# Substitutions in a helical minibinder against a Wolbachia JAB domain-containing protein

Target sequence: MRPNRWFQGHESLPDYSEEEKMKIIYFDQKCRLKGEEVFTGTVDKVPFYIREVTRKALIRKATSIIISHNHPEGRLKPSDEDEAVTKDLAKACQTIGIRLLDHIIITSVGYFSFKEQGLL

Starting binder sequence: DEEDIREARKALAEKAKEALKKPARYGGHEIYIALKVYVSNPMFSEFKRAYEEVRDAVQNGSDEDIRELLRRLLREFEEQ

Predicted starting complex, target first:
């Protein structure tokens, strides 16, 4: 029996819960889904997330990723840590030929896109 | 190319169906992200209007605005 497909599984995108969650979608240059992962915890654990995300992107044969996470407190603007993680992850991805398409912060009142704000 | 676009429409239709079963903002953001992935490649430019509409709705619309949009987009994605 094969595991559930990530794009059709029962897993949801990060929600507005008390717990901060990060979802990562891996895809190829024809936008085919190559995998999804959900991590719990703060994004300020940057070295671990960068290493794991880049490793899994290569294993899954992805050429691109998109990430999203929620802010339980409702803040739409990225923290300093969010900005640092995004910059470092984008640089690491670029070095190994993987595009970070966007980092999207989701709250109950809207979203913030690093790409739309010129920060990627 | 044409087959990739048909598969994308099918995937988007399935995403819209699942999104409509969730609170509107969760479902809206799921569709927003899926569309953002597709429109990142010019071969999927036909989805650009839908992307812009969903982006606008999740940012500026009410929950009902989002649900009405997703129902319309589901019908459109299923027409092919």
């Amino acid at each position: 029996m094969r595991p559930n497909r990530w794009f059709q599984g029962h897993e949801s995108l990060p929600d507005y819960s008390e717990e901060e969650k990060m979802k990562i979608i891996y895809f190829d240059q024809k936008c085919r889904l190559k995998g999804e992962e959900v991590f719990t915890g703060t994004v300020d654990k940057v070295p671990f997330y960068i290493r794991e995300v880049t490793r899994k992107a290569l294993i899954r044969k992805a050429t691109s990723i998109i990430i999203s996470h929620n802010h339980p407190e409702g803040r739409l603007k990225p923290s300093d840590e969010d900005e640092a993680v995004t910059k470092d992850l984008a640089k690491a991805c670029q070095t190994i030929g993987i595009r970070l398409l966007d980092h999207i912060i989701i709250t109950s009142v809207g979203y913030f896109s690093f790409k739309e704000q010129g920060l990627l | 190319d044409e087959e990739d676009i048909r598969e994308a429409r099918k995937a988007l239709a399935e995403k819209a169906k699942e999104a409509l079963k969730k609170p509107a903002r969760y479902g809206g953001h799921e569709i927003y992200i899926a569309l953002k992935v597709y429109v990142s490649n010019p071969m999927f430019s036909e989805f650009k209007r839908a992307y812009e509409e969903v982006r606008d709705a999740v940012q500026n619309g009410s929950d009902e605005d989002i649900r009405e949009l997703l129902r319309r987009l589901l019908r459109e994605f299923e027409e092919q």

The target is a JAB domain-containing protein from Wolbachia. Its site centres on a hydrophobic patch of strand residues, including Phe27, Ile66, Ile104, Ile106 and Tyr111. Around the patch lie the target's N-terminal loop, a loop carrying Gln29, Lys30 and Cys31, and the acidic residues Asp102 and Glu116.

The 80-residue binder lays helix 2 across this surface, with further contacts from the following loop and from helices 1 and 3. All structures and binding outcomes here are computed predictions, with no affinity measurements behind them. Each variant is built on and compared with the baseline, the best design so far.

## 1. V58A

With V58A, in helix 3, predicted affinity is essentially unchanged. Alanine rests against target Tyr111 as valine does, so the two extra methyl groups appear to add little. The starting design remains the baseline.

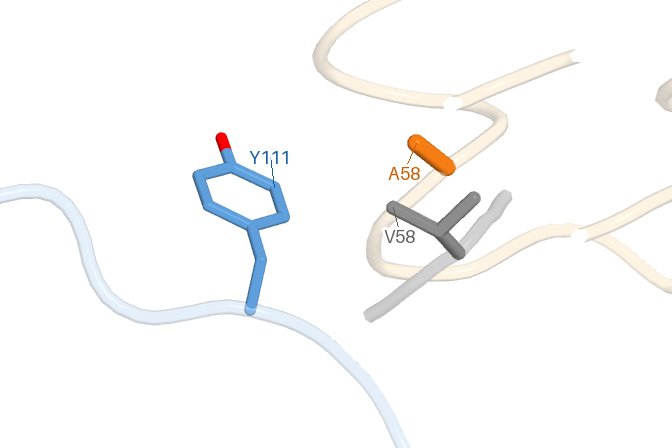
V58A beside target Tyr111, with the old side chain in gray, the new one in orange and the target in blue. These views use one predicted model apiece and draw its polar contacts as dashes; the text counts only contacts that most of the models share.

## 2. K10R

K10R, in helix 1, comes out level in the prediction and is not kept. Neither lysine nor arginine makes a lasting contact with the target, and the exchange preserves the positive charge.

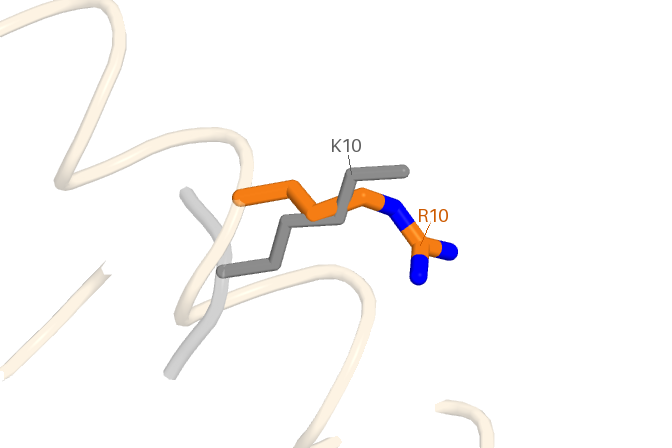
K10R, with no target residue close enough to be drawn.

## 3. Y38W

The helix 2 variant Y38W is predicted to bind about as well as the baseline. Tyrosine lies against target Cys31, whereas the larger indole meets target Trp6. Binder Glu30 and Ala34 also pick up target Ser12 and Phe7, respectively. This shift toward the target's N-terminal loop brings no evident net benefit, and tyrosine stays.

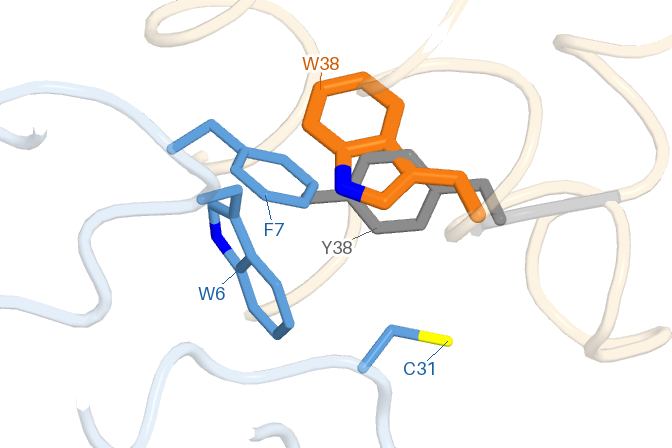
Y38W with target Trp6, Phe7 and Cys31.

## 4. K22R, F44M, Y51D and R55P

Combining K22R and F44M in the loops with Y51D and R55P in helix 3 gives what is expected to be a much weaker binder. In the baseline, binder Phe44 covers target Lys30 and Cys31, binder Tyr51 hydrogen-bonds to target Glu116, and binder Arg55 leans on target Tyr111. Binder Lys22 only grazes the target.

The variant cannot be placed reliably, so any explanation is an inference. Proline may disrupt helix 3, and aspartate may repel target Glu116, but neither is tested alone. The set is discarded.

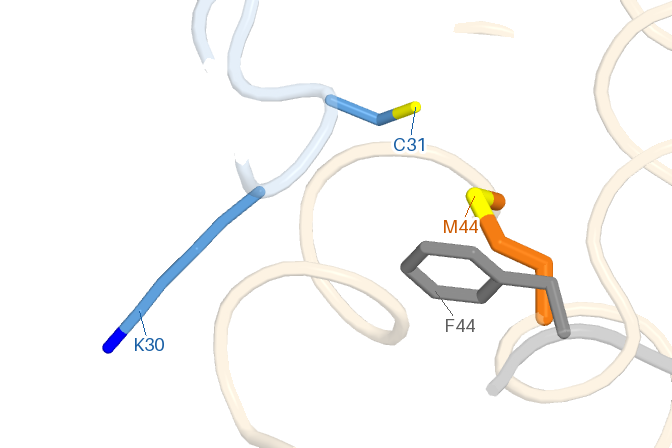
F44M with target Lys30 and Cys31.

## 5. V37A

Predicted affinity decreases with V37A, in helix 2. Valine fits among target Phe27, Cys31 and Ile66, while alanine reaches only Phe27. Hydrogen bonds from binder Lys36 to target Ser113 and from binder Ser40 to target Arg99 also disappear. A lone methyl probably underfills this hydrophobic spot and unsettles its polar neighbours, and valine is retained.

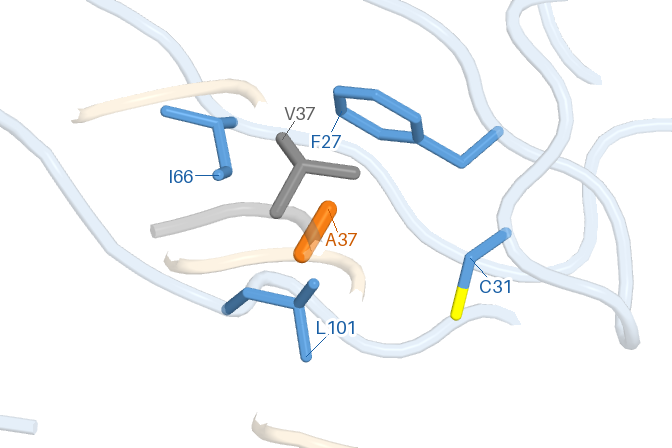
V37A with target Phe27, Cys31, Ile66 and Leu101.

## 6. N41W

N41W, in the loop after helix 2, comes out far behind in the prediction and is dropped. Asparagine hydrogen-bonds to the backbone of target Gln29. The variant has no dependable bound model, but a bulky indole plausibly cannot fit where the small amide approaches the target's main chain.

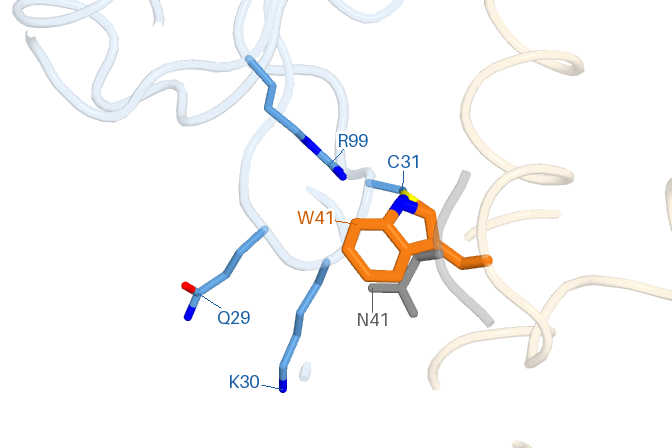
N41W with target Gln29, Lys30, Cys31 and Arg99.

## 7. H29I

With H29I, in helix 2, the design is predicted to bind better. Histidine touches target Ile106, and isoleucine keeps that contact while extending to target Gly110 and Tyr111. Binder Arg25 gains target Val109, although binder Tyr32 loses target Ile104. A branched hydrocarbon seems to suit these nonpolar strands better than a polar imidazole does. This variant becomes the baseline.

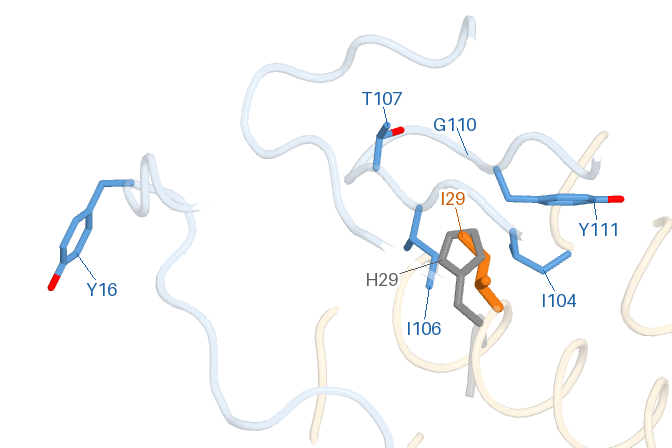
H29I among target residues including Ile104, Ile106, Gly110 and Tyr111.

## 8. V37I and Y38L

Predicted affinity increases when V37I and Y38L are made together in helix 2. Binder Ile37 keeps valine's contacts with target Phe27, Cys31 and Ile66 and also reaches target Ile25. At binder position 38, leucine trades target Cys31 for Phe7, while helix 1 picks up target Trp6.

Fuller packing at position 37 would agree with the loss seen for alanine, though the two substitutions cannot be separated here. Both are carried forward.

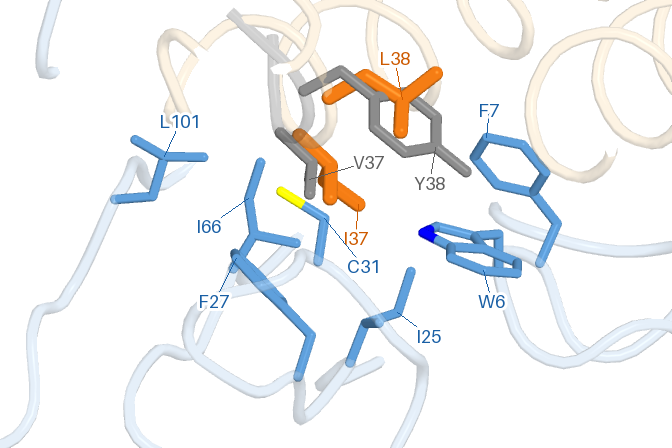
V37I and Y38L with target residues including Phe7, Ile25, Phe27, Cys31 and Ile66.

## 9. E2R, E14A, E30R and E68R

Together, E2R, E14A, E30R and E68R leave predicted binding about where it is. Binder positions 2 and 14 in helix 1 and 68 in helix 4 have no persistent target partner before or after. In helix 2, Glu30 sits near the like charge of target Glu11. Arginine instead forms a salt bridge with target Asp15 and a hydrogen bond to the backbone of target Leu13. That looks favorable, so the contacts do not explain the flat result. The baseline stands.

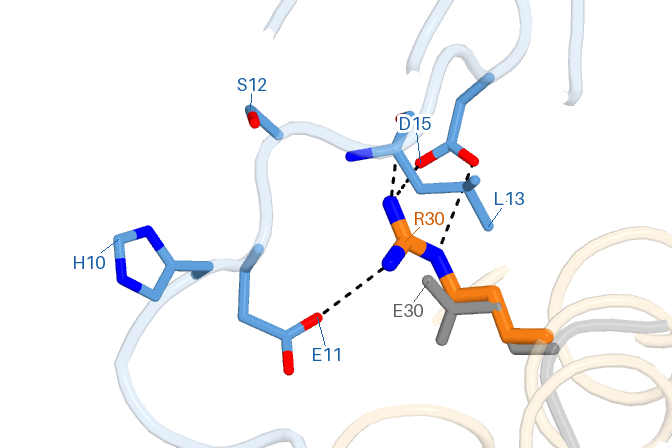
E30R with target His10, Glu11, Ser12, Leu13 and Asp15.

## 10. A8I and E30S

The variant carrying A8I in helix 1 and E30S in helix 2 roughly ties with the baseline in the prediction. Isoleucine settles against target Trp6, which alanine only brushes. Serine removes the charge near target Glu11 and still touches target Leu13. Losses elsewhere, including the salt bridge from binder Asp4 to target Arg32, may offset these gains. Neither substitution is adopted.

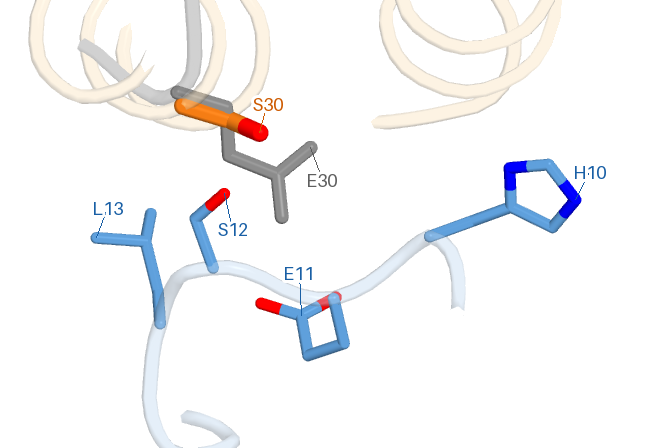
E30S with target His10, Glu11, Ser12 and Leu13.

## 11. D4L

D4L, in helix 1, makes no appreciable difference to predicted affinity. Aspartate forms salt bridges with target Lys30 and Arg32 and touches target Trp6. Leucine gives up the charge pairs and lies against target Trp6 and Lys30. Nonpolar contact may compensate for salt bridges that are worth little at the edge of a site. Aspartate stays.

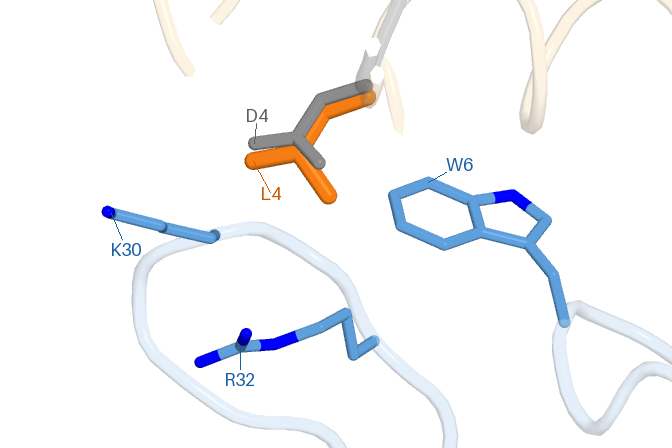
D4L with target Trp6, Lys30 and Arg32.

## 12. K15G and I37H

With K15G in helix 1 and I37H in helix 2, the design is predicted to bind much worse. Glycine loses most of lysine's contact with target Phe7. Histidine keeps target Phe27 and Cys31, adds Trp6 and hydrogen-bonds to the Cys31 backbone, but loses target Ile25 and Ile66.

Burying a polar ring in this hydrophobic spot probably costs more than the hydrogen bond repays, although glycine could also loosen helix 1. The pair is rejected.

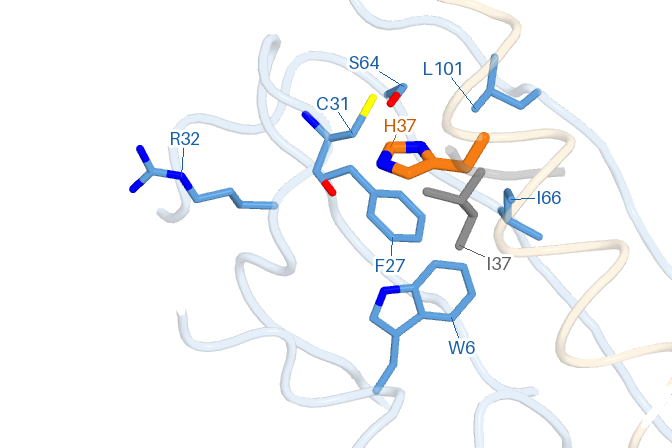
I37H with target residues including Trp6, Phe27, Cys31 and Ile66.

## 13. K10R, K15G, Y26R and L38Y

K10R and K15G in helix 1, with Y26R and L38Y in helix 2, come out ahead in the prediction. Binder Tyr26 lies against target Leu13, Tyr16 and Ile106 and hydrogen-bonds to the Pro14 backbone. Arginine engages this loop through polar contacts: a salt bridge to target Asp15, a hydrogen bond to the backbone of target Leu13, and another from its own backbone to target Tyr16.

The restored binder Tyr38 exchanges leucine's contact with target Phe7 for hydrogen bonds to target Asn4 and Trp6, and packing against Trp6 and Cys31. Binder Arg10 has no steady partner, and Gly15 gives up packing against target Phe7.

Positions 26 and 38 are the likeliest contributors, though neither is isolated. Glycine's presence here also suggests that histidine is the main problem in variant 12. All four substitutions enter the baseline.

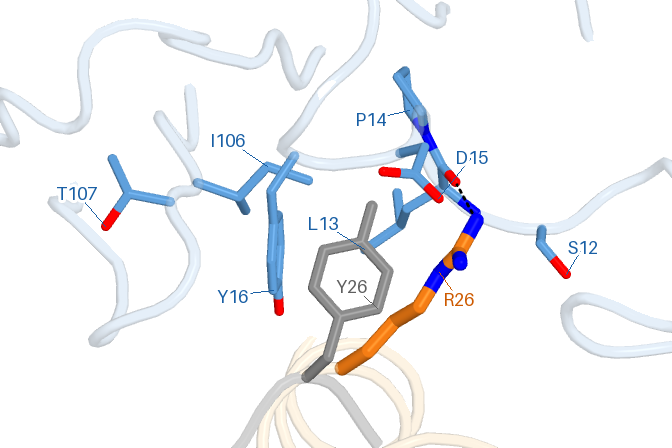
Y26R with target residues including Leu13, Pro14, Asp15, Tyr16 and Ile106.

## 14. N41D

The loop variant N41D is expected to be a weaker binder. The hydrogen bond to the backbone of target Gln29 is lost, and aspartate only skims target Gln29 and Cys31. Aspartate is about the size of asparagine but is charged and lacks its donor group. Taken with N41W, this suggests the position needs a compact, neutral hydrogen-bond donor. Asparagine stays.

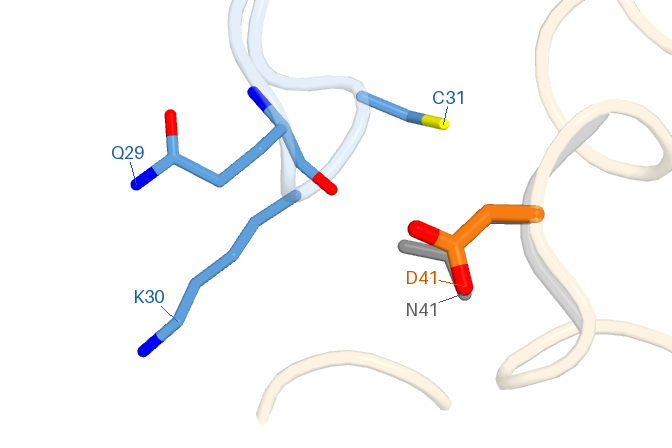
N41D with target Gln29, Lys30 and Cys31.

## 15. D4L, R26A, K36R and F44Q

Predicted affinity decreases with the combination of D4L, R26A, K36R and F44Q. In helix 2, Ala26 forfeits arginine's polar links to the target's N-terminal loop. Binder Arg36 keeps the salt bridge to target Asp102 and gains target Leu101, but loses lysine's bonds to target Ser113 and Glu116. In the loop, Gln44 lets go of target Lys30 and Cys31.

Binder Leu4 again swaps charge pairing for packing. Since that is neutral on an earlier baseline, the other three are the likelier causes. None is kept.

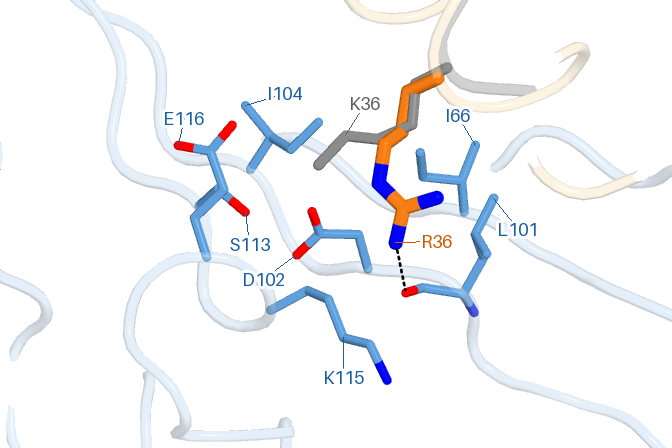
K36R with target residues including Leu101, Asp102, Ser113 and Glu116.

## 16. I29L, Y32L, Y38L and Q59R

I29L, Y32L and Y38L in helix 2, together with Q59R in helix 3, fall behind in the prediction. Binder Leu29 still packs broadly, against target Leu13, Ile104, Ile106 and Tyr111. Binder Leu32 and Arg59 both touch target Tyr111, but their predecessors' hydrogen bonds to target Glu116 are gone, as is glutamine's to Tyr111. Binder Leu38 likewise loses the bonds to target Asn4 and Trp6. The shared loss of polar contacts is a plausible cause, and the baseline is unchanged.

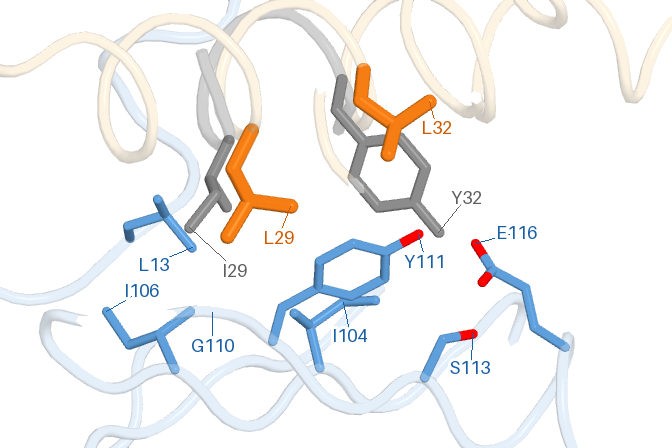
I29L and Y32L with target residues including Leu13, Ile104, Ile106, Tyr111 and Glu116.

## 17. L12V, E14K, Y32F and F44L

The variant with L12V, E14K, Y32F and F44L is predicted to bind far worse. Helix 1 positions 12 and 14 scarcely meet the target in either form. Binder Phe32 stays against target Tyr111 but has no hydroxyl for target Glu116, and binder Leu44 keeps target Cys31 while losing Lys30.

These modest changes do not fully explain so large a drop, and altered packing within the binder may contribute. The set is not retained.

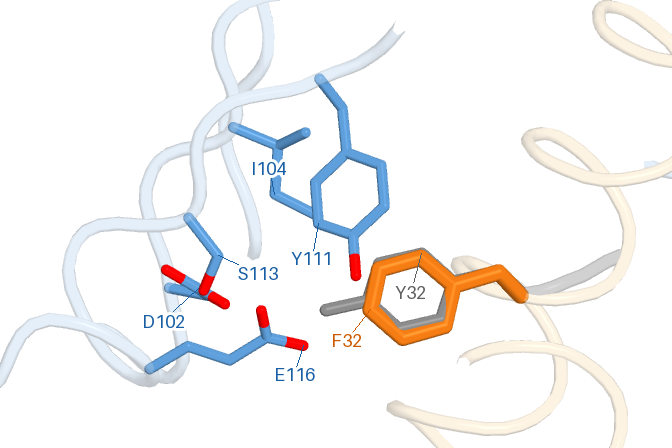
Y32F with target Asp102, Ile104, Tyr111, Ser113 and Glu116.

## 18. E7I, E14Q, R26W and I29M

A weaker binder is expected from E7I and E14Q in helix 1 combined with R26W and I29M in helix 2. Binder Ile7 gains target Trp6, while position 14 remains marginal. Binder Trp26 lies against target Leu13, Tyr16 and Ile106, much as tyrosine does, without arginine's salt bridge or hydrogen bonds. Binder Met29 holds target Ile106 and Tyr111 but loses Gly110. The added hydrophobic contact apparently fails to cover these losses, and the baseline holds.

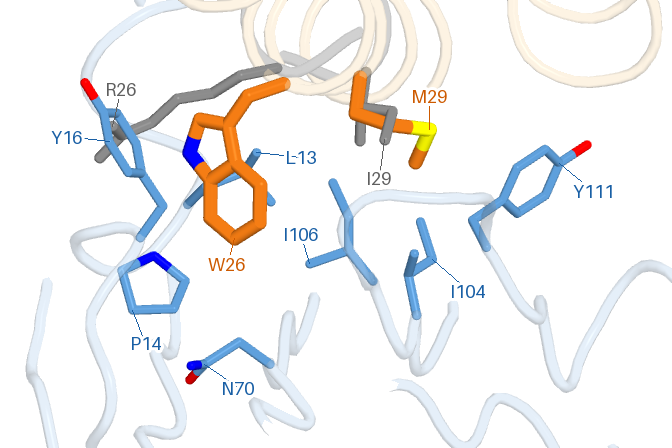
R26W and I29M with target residues including Leu13, Tyr16, Ile106 and Tyr111.

## 19. A24P

Predicted affinity holds steady with A24P, which is not adopted. Neither residue has a stable target contact, and the position lies at the start of helix 2, where proline is usually easier to accommodate than in mid-helix.

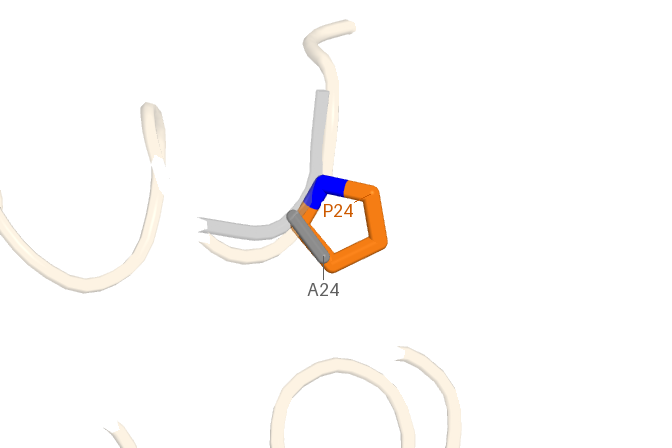
A24P, with no target residue near enough to be shown.

## The best design and what the target favors

The best design overall is variant 13: DEEDIREARRALAEGAKEALKKPARRGGIEIYIALKIYVSNPMFSEFKRAYEEVRDAVQNGSDEDIRELLRRLLREFEEQ

It differs from the start by K10R, K15G, Y26R, H29I and V37I, with position 38 back at tyrosine, and is predicted to bind far better than the starting design.

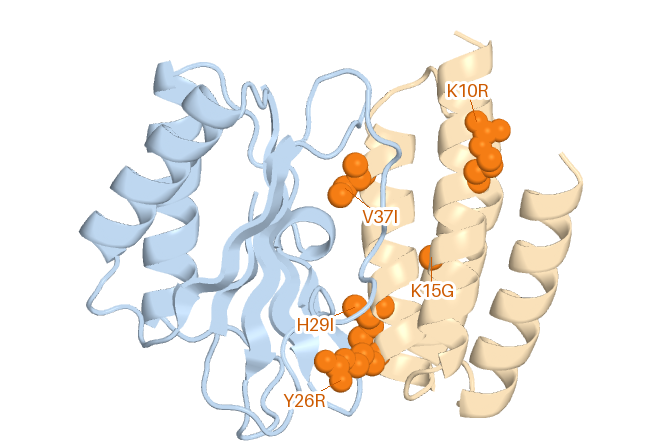
The final complex, with the target in pale blue, the binder in pale orange and the side chains that differ from the start as orange spheres.

The predictions favor branched hydrophobic side chains where helix 2 crosses the target's strands. Binder Ile29, over target Ile106 and Tyr111, is the only gain shown by a single substitution. Binder Ile33, never varied, covers target Ile66 and Ile104, and position 37 suits isoleucine or valine against target Phe27 and Ile66.

Around this core, they favor specific polar partners. The clearest is binder Asn41, bonding to the backbone of target Gln29. Combined substitutions give less direct support to binder Arg26 facing target Asp15, and to binder Tyr32, Lys36 and Gln59 around target Glu116. They also support an aromatic Phe44 on the binder, over target Lys30 and Cys31. Binder Tyr38 hydrogen-bonds to the target's N-terminal loop, although this position tolerates other large residues in some backgrounds.

The predictions argue against a small or polar residue at binder position 37 and against bulk or negative charge at 41. More tentatively, they discourage proline within helix 3 and trading the surrounding hydrogen bonds for hydrophobic contact. The substitutions tried at binder positions 4, 10, 24, 30 and 58 appear to matter little to predicted affinity.